The starting design is a 126-residue nanobody modelled against an insertion element IS150 protein InsJ-like helix-turn-helix domain-containing protein from Bacteroidota, possibly a single domain of it. Calculations on modelled structures, and no experiments, underlie every contact and binding outcome described here.

Target: MCLIINNMTFSLTDTERINIISLHRTCKEKKSADKLKAILLLDKGFSCSEVAEMLLLDDDTIRTYRNQYLNYGSENLITNNNKGTSPKLTI

Starting design: QVQLVESGGGPVEAGGSLRLSCAASGRTSSIRAMAWFRQAPGKEREFLSVLIRARDSASIADSVKGRFTMSRDPAKITVYLQMNGLKPEDTAVYYCAAGEVTIDDGGQLVLSSVDWGQGTQVTVSS

Predicted complex (target, then binder):
């Protein structure tokens, strides 16, 4: 059962955007860099299929990265290499 | 598996204020977001606000923006809904919900795997 919890599309706050850009600049792993790029491109308004085409990934991968970010934030995104198979406990 | 208990409802005069609380227990590690909804008699449940655990700020529905604010206790899995400037139209049962966040086919943020509280009645007299 799914509930609409607001009338908003995916977007980042200014603080979130700055943090993700900073993480991307220090990121050395290709997969983590792709995740961070995907979040920034979605924030610019590109669809998951458009981002997938840009990053040479598939739609499902982009949706997974988006959902990881929504539920667990940016730090969990770059440290969680299990790609959303298990939620990581963060508090 | 997650239990949600709302409190803080009751009768209040128009123009007054109430603060609702929702305390979570059980398997709280599965909670990624908590939200407030309300339901007036004969109407569908209406989204009011959501706080996503991975983010610092709450989203508030336009219909109550400026009057209602949502916050959380950083030490507990507890969220609050501060309601100011209450109107008779705000009379409803107020529900807390908890679950995971995703996006539906239309690009809308949705809460999934939802657990609900039992609700708390708010009655605003004119």
């Amino acid at each position: 059962m799914c509930l609409i919890i607001n009338n908003m599309t995916f977007s980042l706050t200014d603080t979130e955007r700055i943090n993700i850009i900073s993480l991307h600049r220090t990121c050395k792993e290709k997969k983590s860099a792709d995740k961070l790029k995907a979040i920034l491109l979605l924030d610019k308004g590109f669809s998951c299929s458009e981002v997938a085409e840009m990053l040479l990934l598939d739609d499902d991968t982009i949706r997974t990265y988006r959902n990881q970010y929504l539920n667990y934030g940016s730090e969990n995104l770059i440290t969680n290499n299990n790609k959303g198979t298990s939620p990581k406990l963060t508090i | 598996q997650v239990q949600l208990v709302e409190s803080g409802g009751g009768p209040v005069e128009a123009g007054g204020s109430l603060r609702l609380s929702c305390a979570a227990s059980g398997r709280t590690s599965s909670i990624r977001a908590m939200a407030w909804f309300r339901q007036a008699p004969g109407k569908e449940r209406e989204f009011l606000s959501v706080l996503i655990r991975a983010r610092d700020s709450a989203s508030i529905a336009d219909s109550v923006k400026g009057r209602f604010t949502m916050s959380r206790d950083p030490a507990k899995i507890t969220v609050y809904l501060q309601m100011n400037g209450l109107k008779p139209e705000d009379t409803a049962v107020y529900y807390c919900a908890a679950g995971e966040v995703t996006i539906d086919d239309g690009g809308q943020l949705v809460l999934s795997s939802v657990d609900w509280g039992q609700g708390t009645q708010v009655t605003v007299s004119s």

Numbering is sequential along each chain, and all substitutions are in the binder. In CDR3, Leu109 and Leu111 pair through their backbones with the target's N-terminal strand at Ile5 and Leu3, which framework aromatics help cover. Binder residues 101 to 103 meet the target helix spanning Arg66 to Tyr72, while Arg55 in CDR2 forms a salt bridge with target Glu16.

The first design, Arg53Asn+Gly107Phe+Leu111Val, changes an arginine without steady contacts, a glycine grazing target Met8 and Thr9, and a strand-pairing leucine. It underperforms in silico and cannot be placed reliably, leaving the responsible substitution unknown.

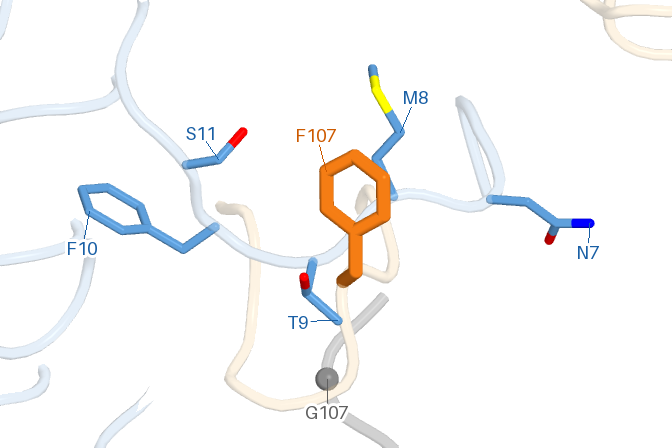
Gly107Phe, laid onto the earlier pose near target Asn7 to Ser11, with the old side chain gray, the new orange and target residues blue. The close-ups each come from a single predicted structure, whose polar contacts are dashed; the description keeps to bonds found in a majority of the models.

Thr102Ile+Ile103Asp+Gly107Asn alters the same glycine, a threonine hydrogen-bonded to target Asn67, and an isoleucine resting against target Phe10, Arg66 and Leu70. Predicted binding is reduced, and the pose is uncertain. Putting a charge into that largely nonpolar contact may contribute.

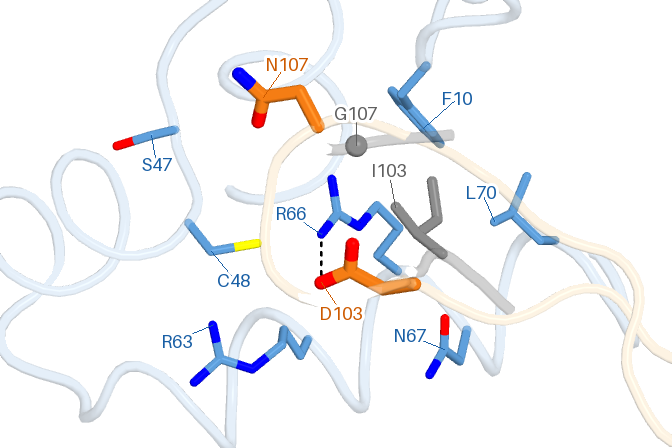
Ile103Asp and Gly107Asn with target Phe10, Arg66, Asn67 and Leu70.

Val101Ser+Ile103Asp+Val110Thr replaces that isoleucine and two valines, Val101 against target Leu70 and Val110 against target Cys2 to Ile4. The calculation disfavors it and finds no dependable pose. Making three hydrophobic contacts polar at once plausibly costs too much.

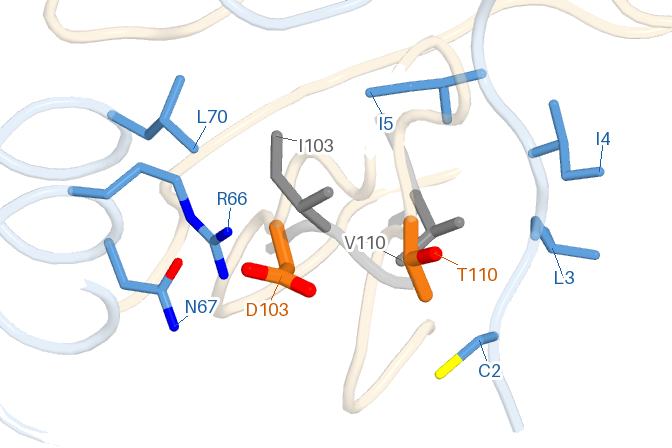
Ile103Asp and Val110Thr, laid onto the earlier pose, with target Cys2 to Ile5 and Arg66.

Gly107Asn alone changes the glycine at the edge of target Met8 and Thr9. Predicted binding is essentially unchanged, and the starting design is retained. The asparagine only skims target Met8 to Phe10, suggesting that this loosely engaged position has room for it.

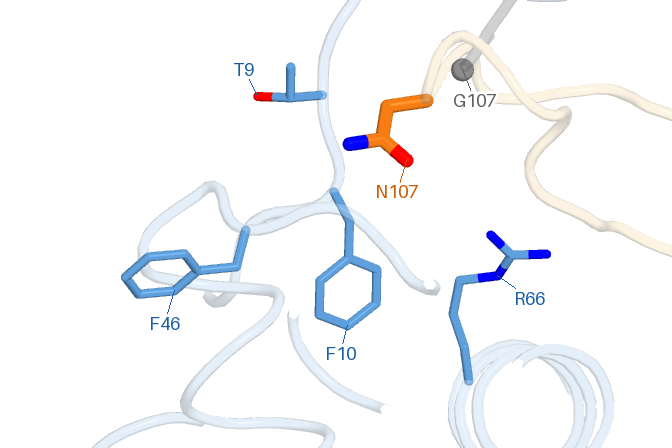
Gly107Asn with target Thr9 and Phe10.

In Ile52Phe+Asp56Pro+Asp104Phe, the isoleucine only brushes target Leu70, Asp56 has no steady partner, and Asp104 grazes target Ile4. This design outperforms the start in silico and becomes the best design so far. Phe52 covers target Leu70, Pro56 meets target Glu16, and Phe104 lies among target Met8, Thr9, Phe10 and Leu70, with a backbone hydrogen bond to Arg66. Burying more nonpolar surface probably helps, though the three contributions cannot be separated.

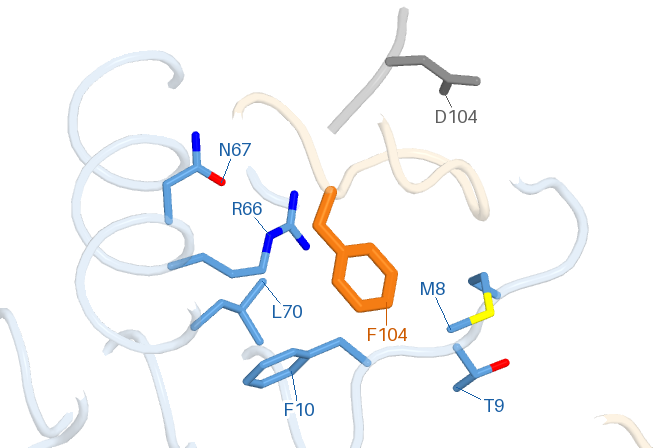
Asp104Phe with target Met8 to Phe10, Arg66 and Leu70, the old binder laid onto the new pose.

Val50Leu+Ala54Leu+Arg55Tyr acts on CDR2, where Val50 grazes target Met8, Ala54 touches target Tyr72, and Arg55 bonds to target Glu16 and the Ser11 backbone. Predicted binding is greatly reduced, with no trustworthy pose. Tyrosine cannot keep the salt bridge, and the leucines may add crowding.

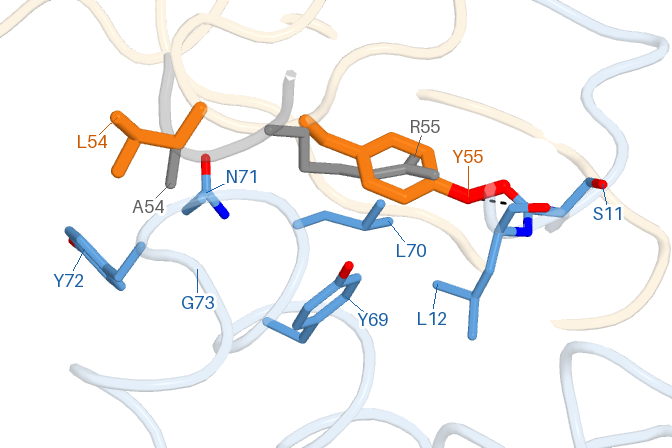
Arg55Tyr and Ala54Leu with target Ser11 and Tyr69 to Tyr72.

Thr102Val changes a residue that now bonds to target Asn67 through its backbone. The calculation favors it, and it is carried forward. Valine keeps that bond and a similar branched shape, so the hydroxyl appears dispensable, although the contacts do not explain the gain.

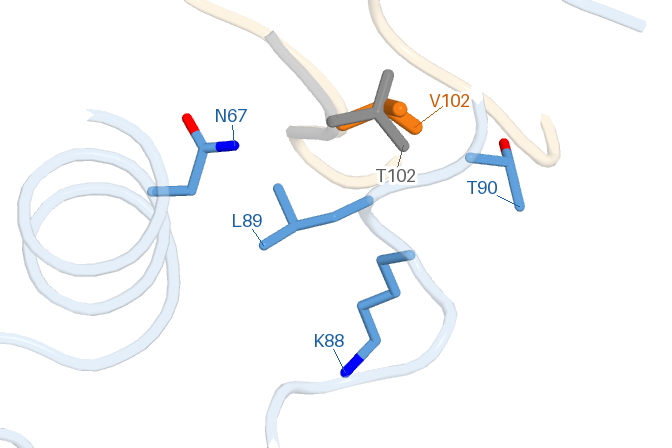
Thr102Val with target Asn67 and Lys88 to Thr90.

Leu111Phe enlarges a residue that pairs with and lies against target Leu3. It underperforms in silico. The backbone pairing survives, but the ring contacts target Ile5 instead, and binder Val101 loses its packing against target Leu70 and Asn71. The extra bulk may unsettle the loop.

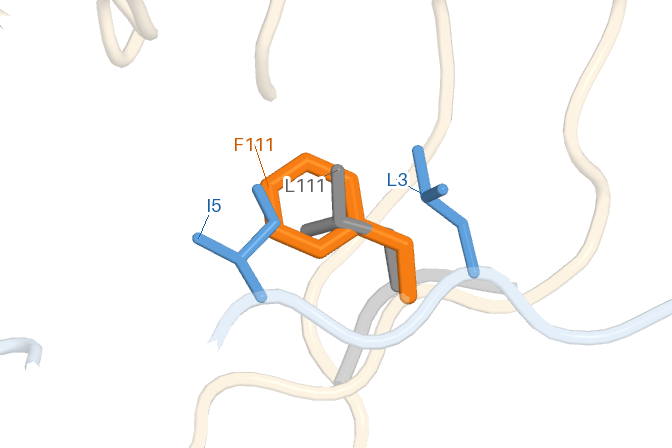
Leu111Phe with target Leu3 and Ile5.

Ser57Gln+Glu100Asp+Phe104Ala changes residues at the fringes of target Thr13 and Asn71, respectively, and the ring seated between target Phe10 and Leu70. Predicted binding is reduced, and the pose shifts. Gln57 gains a hydrogen bond to target Ser11, but Asp100 and Ala104 hold no steady contacts. Losing the ring is the likeliest cause.

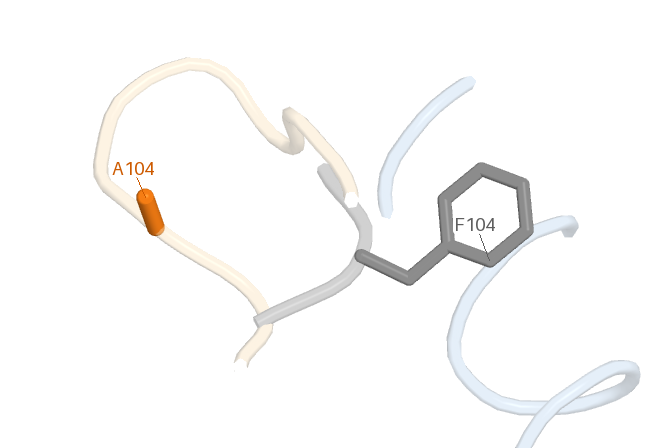
Phe104Ala, the old binder laid onto the new pose, with no target residue near enough to draw.

In Ile31Val+Ile103Asp+Gln108Arg, Ile31 has no steady contact, Ile103 now only brushes target Asn67, and Gln108 touches target Ile4 and bonds to Asn6. Predicted binding is improved, making this the best design so far. Asp103 takes over the salt bridge to target Arg66 from binder Asp105, Arg108 keeps only the Ile4 contact, and Val31 remains unengaged. Aspartate may suit position 103 now that Phe104 covers the nonpolar patch, but its effect is not isolated.

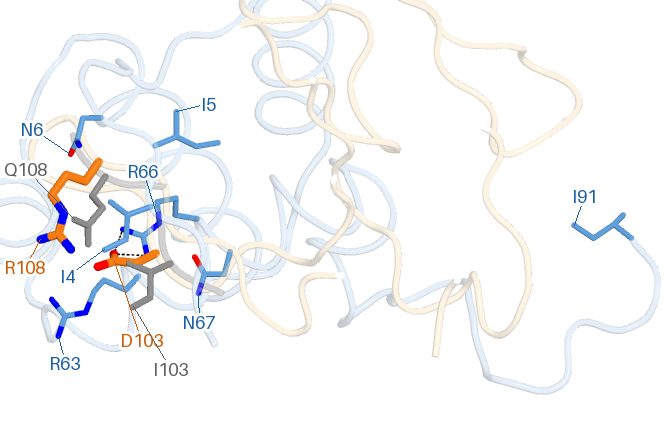
Gln108Arg and Ile103Asp with target Ile4, Asn6 and Arg66.

Arg32Lys+Gly107Asn+Val110Thr changes an arginine touching target Tyr72 and bonded to the Asn71 backbone, a glycine now backbone-bonded to target Asn7 and Met8, and the valine against target Cys2 and Ile4. It is strongly disfavored by the calculation. Lys32 loses the hydrogen bond and Thr110 the Ile4 contact, while Asn107 keeps its backbone bonds. These contacts alone do not show which change matters most.

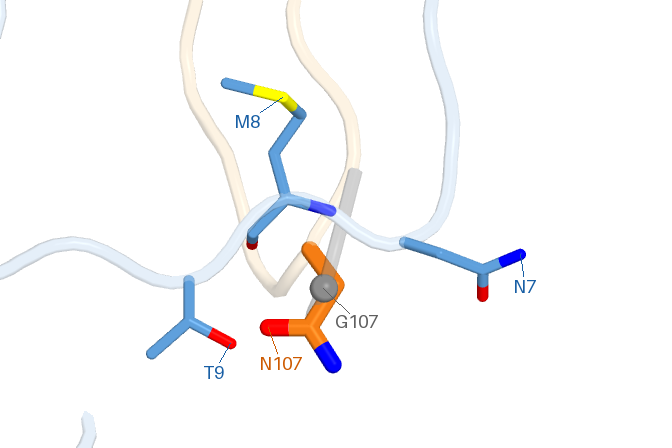
Gly107Asn with target Asn7, Met8 and Thr9.

Arg32Lys+Arg55Tyr+Ser112Ile replaces the arginines bonded to target Asn71 and Glu16, plus a serine grazing target Met1 and Cys2. It underperforms badly in silico and has no reliable placement. Both designs containing Tyr55 fare this way, which points to Arg55 without isolating it.

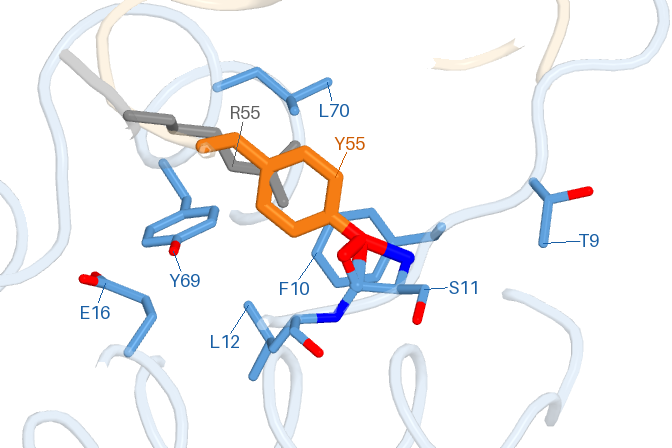
Arg55Tyr with target Ser11, Glu16, Tyr69 and Leu70.

Arg32Lys+Val101Asn+Val110Thr combines the substitutions beside target Asn71 and Ile4 with one at the valine lying against target Leu70 and bonded to Asn71. Predicted binding is about the same, and the design is not adopted. Asn101 hardly reaches the target, but binder Val102 takes over the Leu70 contact and Asn71 bond, perhaps compensating. Binder Asp103 exchanges its salt bridge for a hydrogen bond to target Asn67.

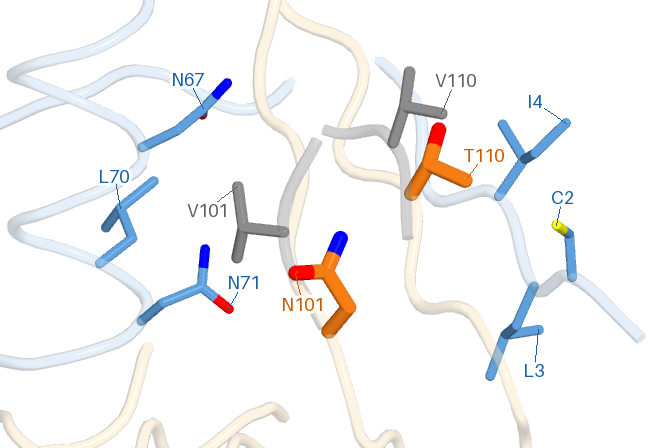
Val110Thr and Val101Asn with target Cys2, Ile4, Leu70 and Asn71.

Gly107Asn is next made alone in the best design so far, where the glycine bonds to the backbone of target Asn7 and Met8. Predicted binding falls sharply. Those bonds persist, but binder Val110 loses target Ile4. Since the same substitution was neutral at the start, the more closely engaged loop may now need glycine's small size or backbone freedom.

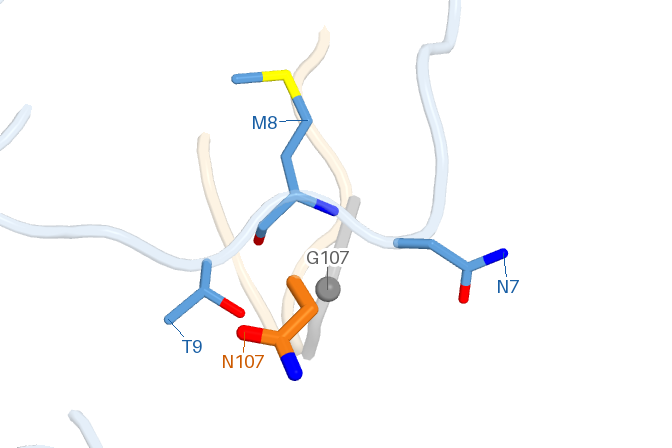
Gly107Asn beside target Asn7 to Thr9.

Arg32Lys+Val101Asn+Gly107Asn changes that glycine and two residues bonded to target Asn71. The calculation disfavors it. Binder Val102 again moves onto target Leu70, and Val110 loses target Ile4. The penalty is smaller than for Gly107Asn alone, so the effects apparently do not simply add.

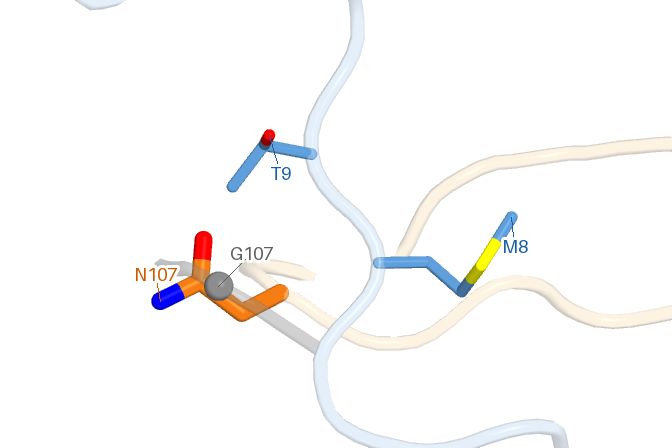
Gly107Asn with target Met8 and Thr9.

Val101Asn by itself replaces the valine against target Leu70 and Asn71. It underperforms in silico. Binder Val102 fills in, but Asp103 loses its salt bridge and Val110 its Ile4 contact. A polar residue seems a poorer match for Leu70, though the contacts do not explain why adding Arg32Lys+Val110Thr offsets the cost.

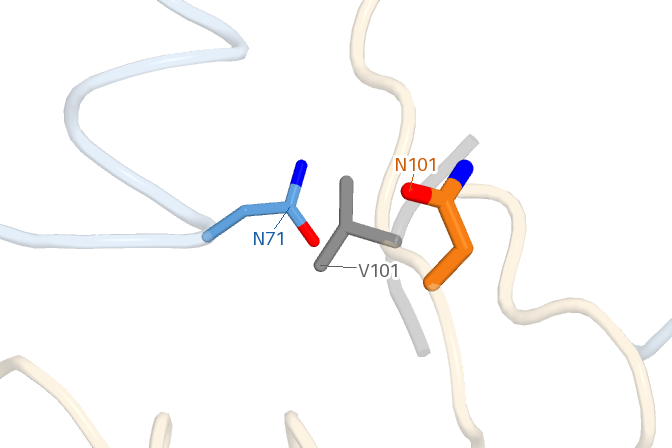
Val101Asn with target Asn71, the old binder laid onto the new pose.

Arg32Tyr+Val101Glu+Val110Tyr changes the residues meeting target Asn71 and Tyr72, Leu70, and Cys2 and Ile4. Predicted binding is greatly reduced. Tyr110 preserves the strand contacts, but Tyr32 keeps only target Tyr72 and Glu101 merely grazes target Asn71. A weaker hold on the helix is a plausible cause.

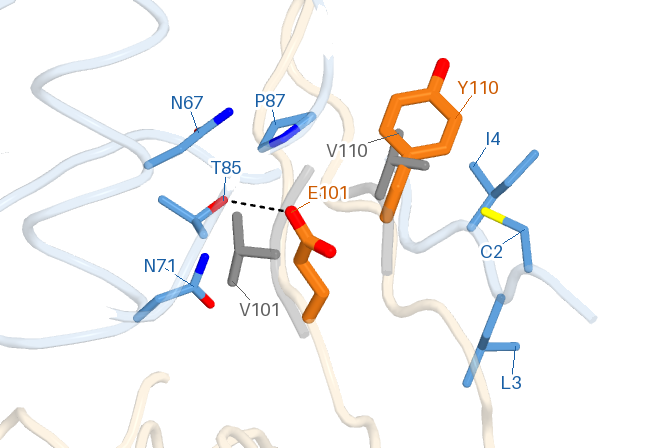
Val110Tyr and Val101Glu with target Cys2, Ile4 and Asn71.

The best design overall carries Ile31Val+Ile52Phe+Asp56Pro+Thr102Val+Ile103Asp+Asp104Phe+Gln108Arg. It far outperforms the start in silico, although its predicted interface is only moderately confident.

Final design: QVQLVESGGGPVEAGGSLRLSCAASGRTSSVRAMAWFRQAPGKEREFLSVLFRARPSASIADSVKGRFTMSRDPAKITVYLQMNGLKPEDTAVYYCAAGEVVDFDGGRLVLSSVDWGQGTQVTVSS

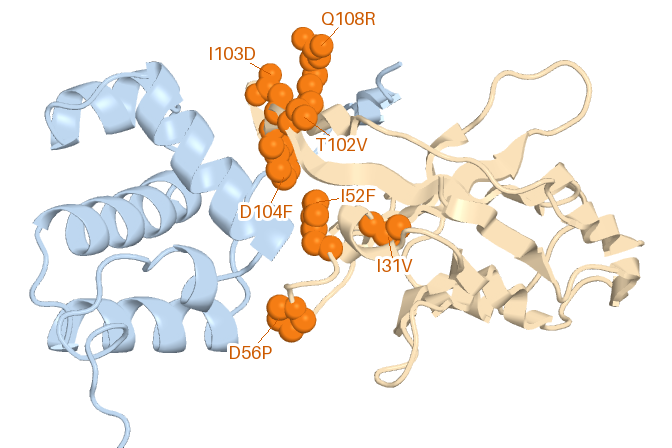
The final complex, target pale blue and binder pale orange, with side chains that differ from the start as orange spheres.

For this target, the predictions favor a binder that holds both the N-terminal strand and the helix around Leu70. Binder positions 109 to 111 pair with and cover the strand using aliphatic side chains, with leucine preferred to phenylalanine at 111, supported by framework Phe37, Phe47 and Trp116. Glycine suits position 107 once it lies against target Asn7 and Met8. Aromatic rings at binder positions 52 and 104 accompany Val101 around target Leu70, and valine is preferred to threonine at 102. Polar contacts come from binder Arg55 to target Glu16, Arg32 to target Asn71 and, with Phe104 present, Asp103 to target Arg66, though none is tested alone. The calculations caution against a side chain at 107 in the closely fitted loop, a polar residue at 101, and combinations that remove Arg55 or the ring at 104.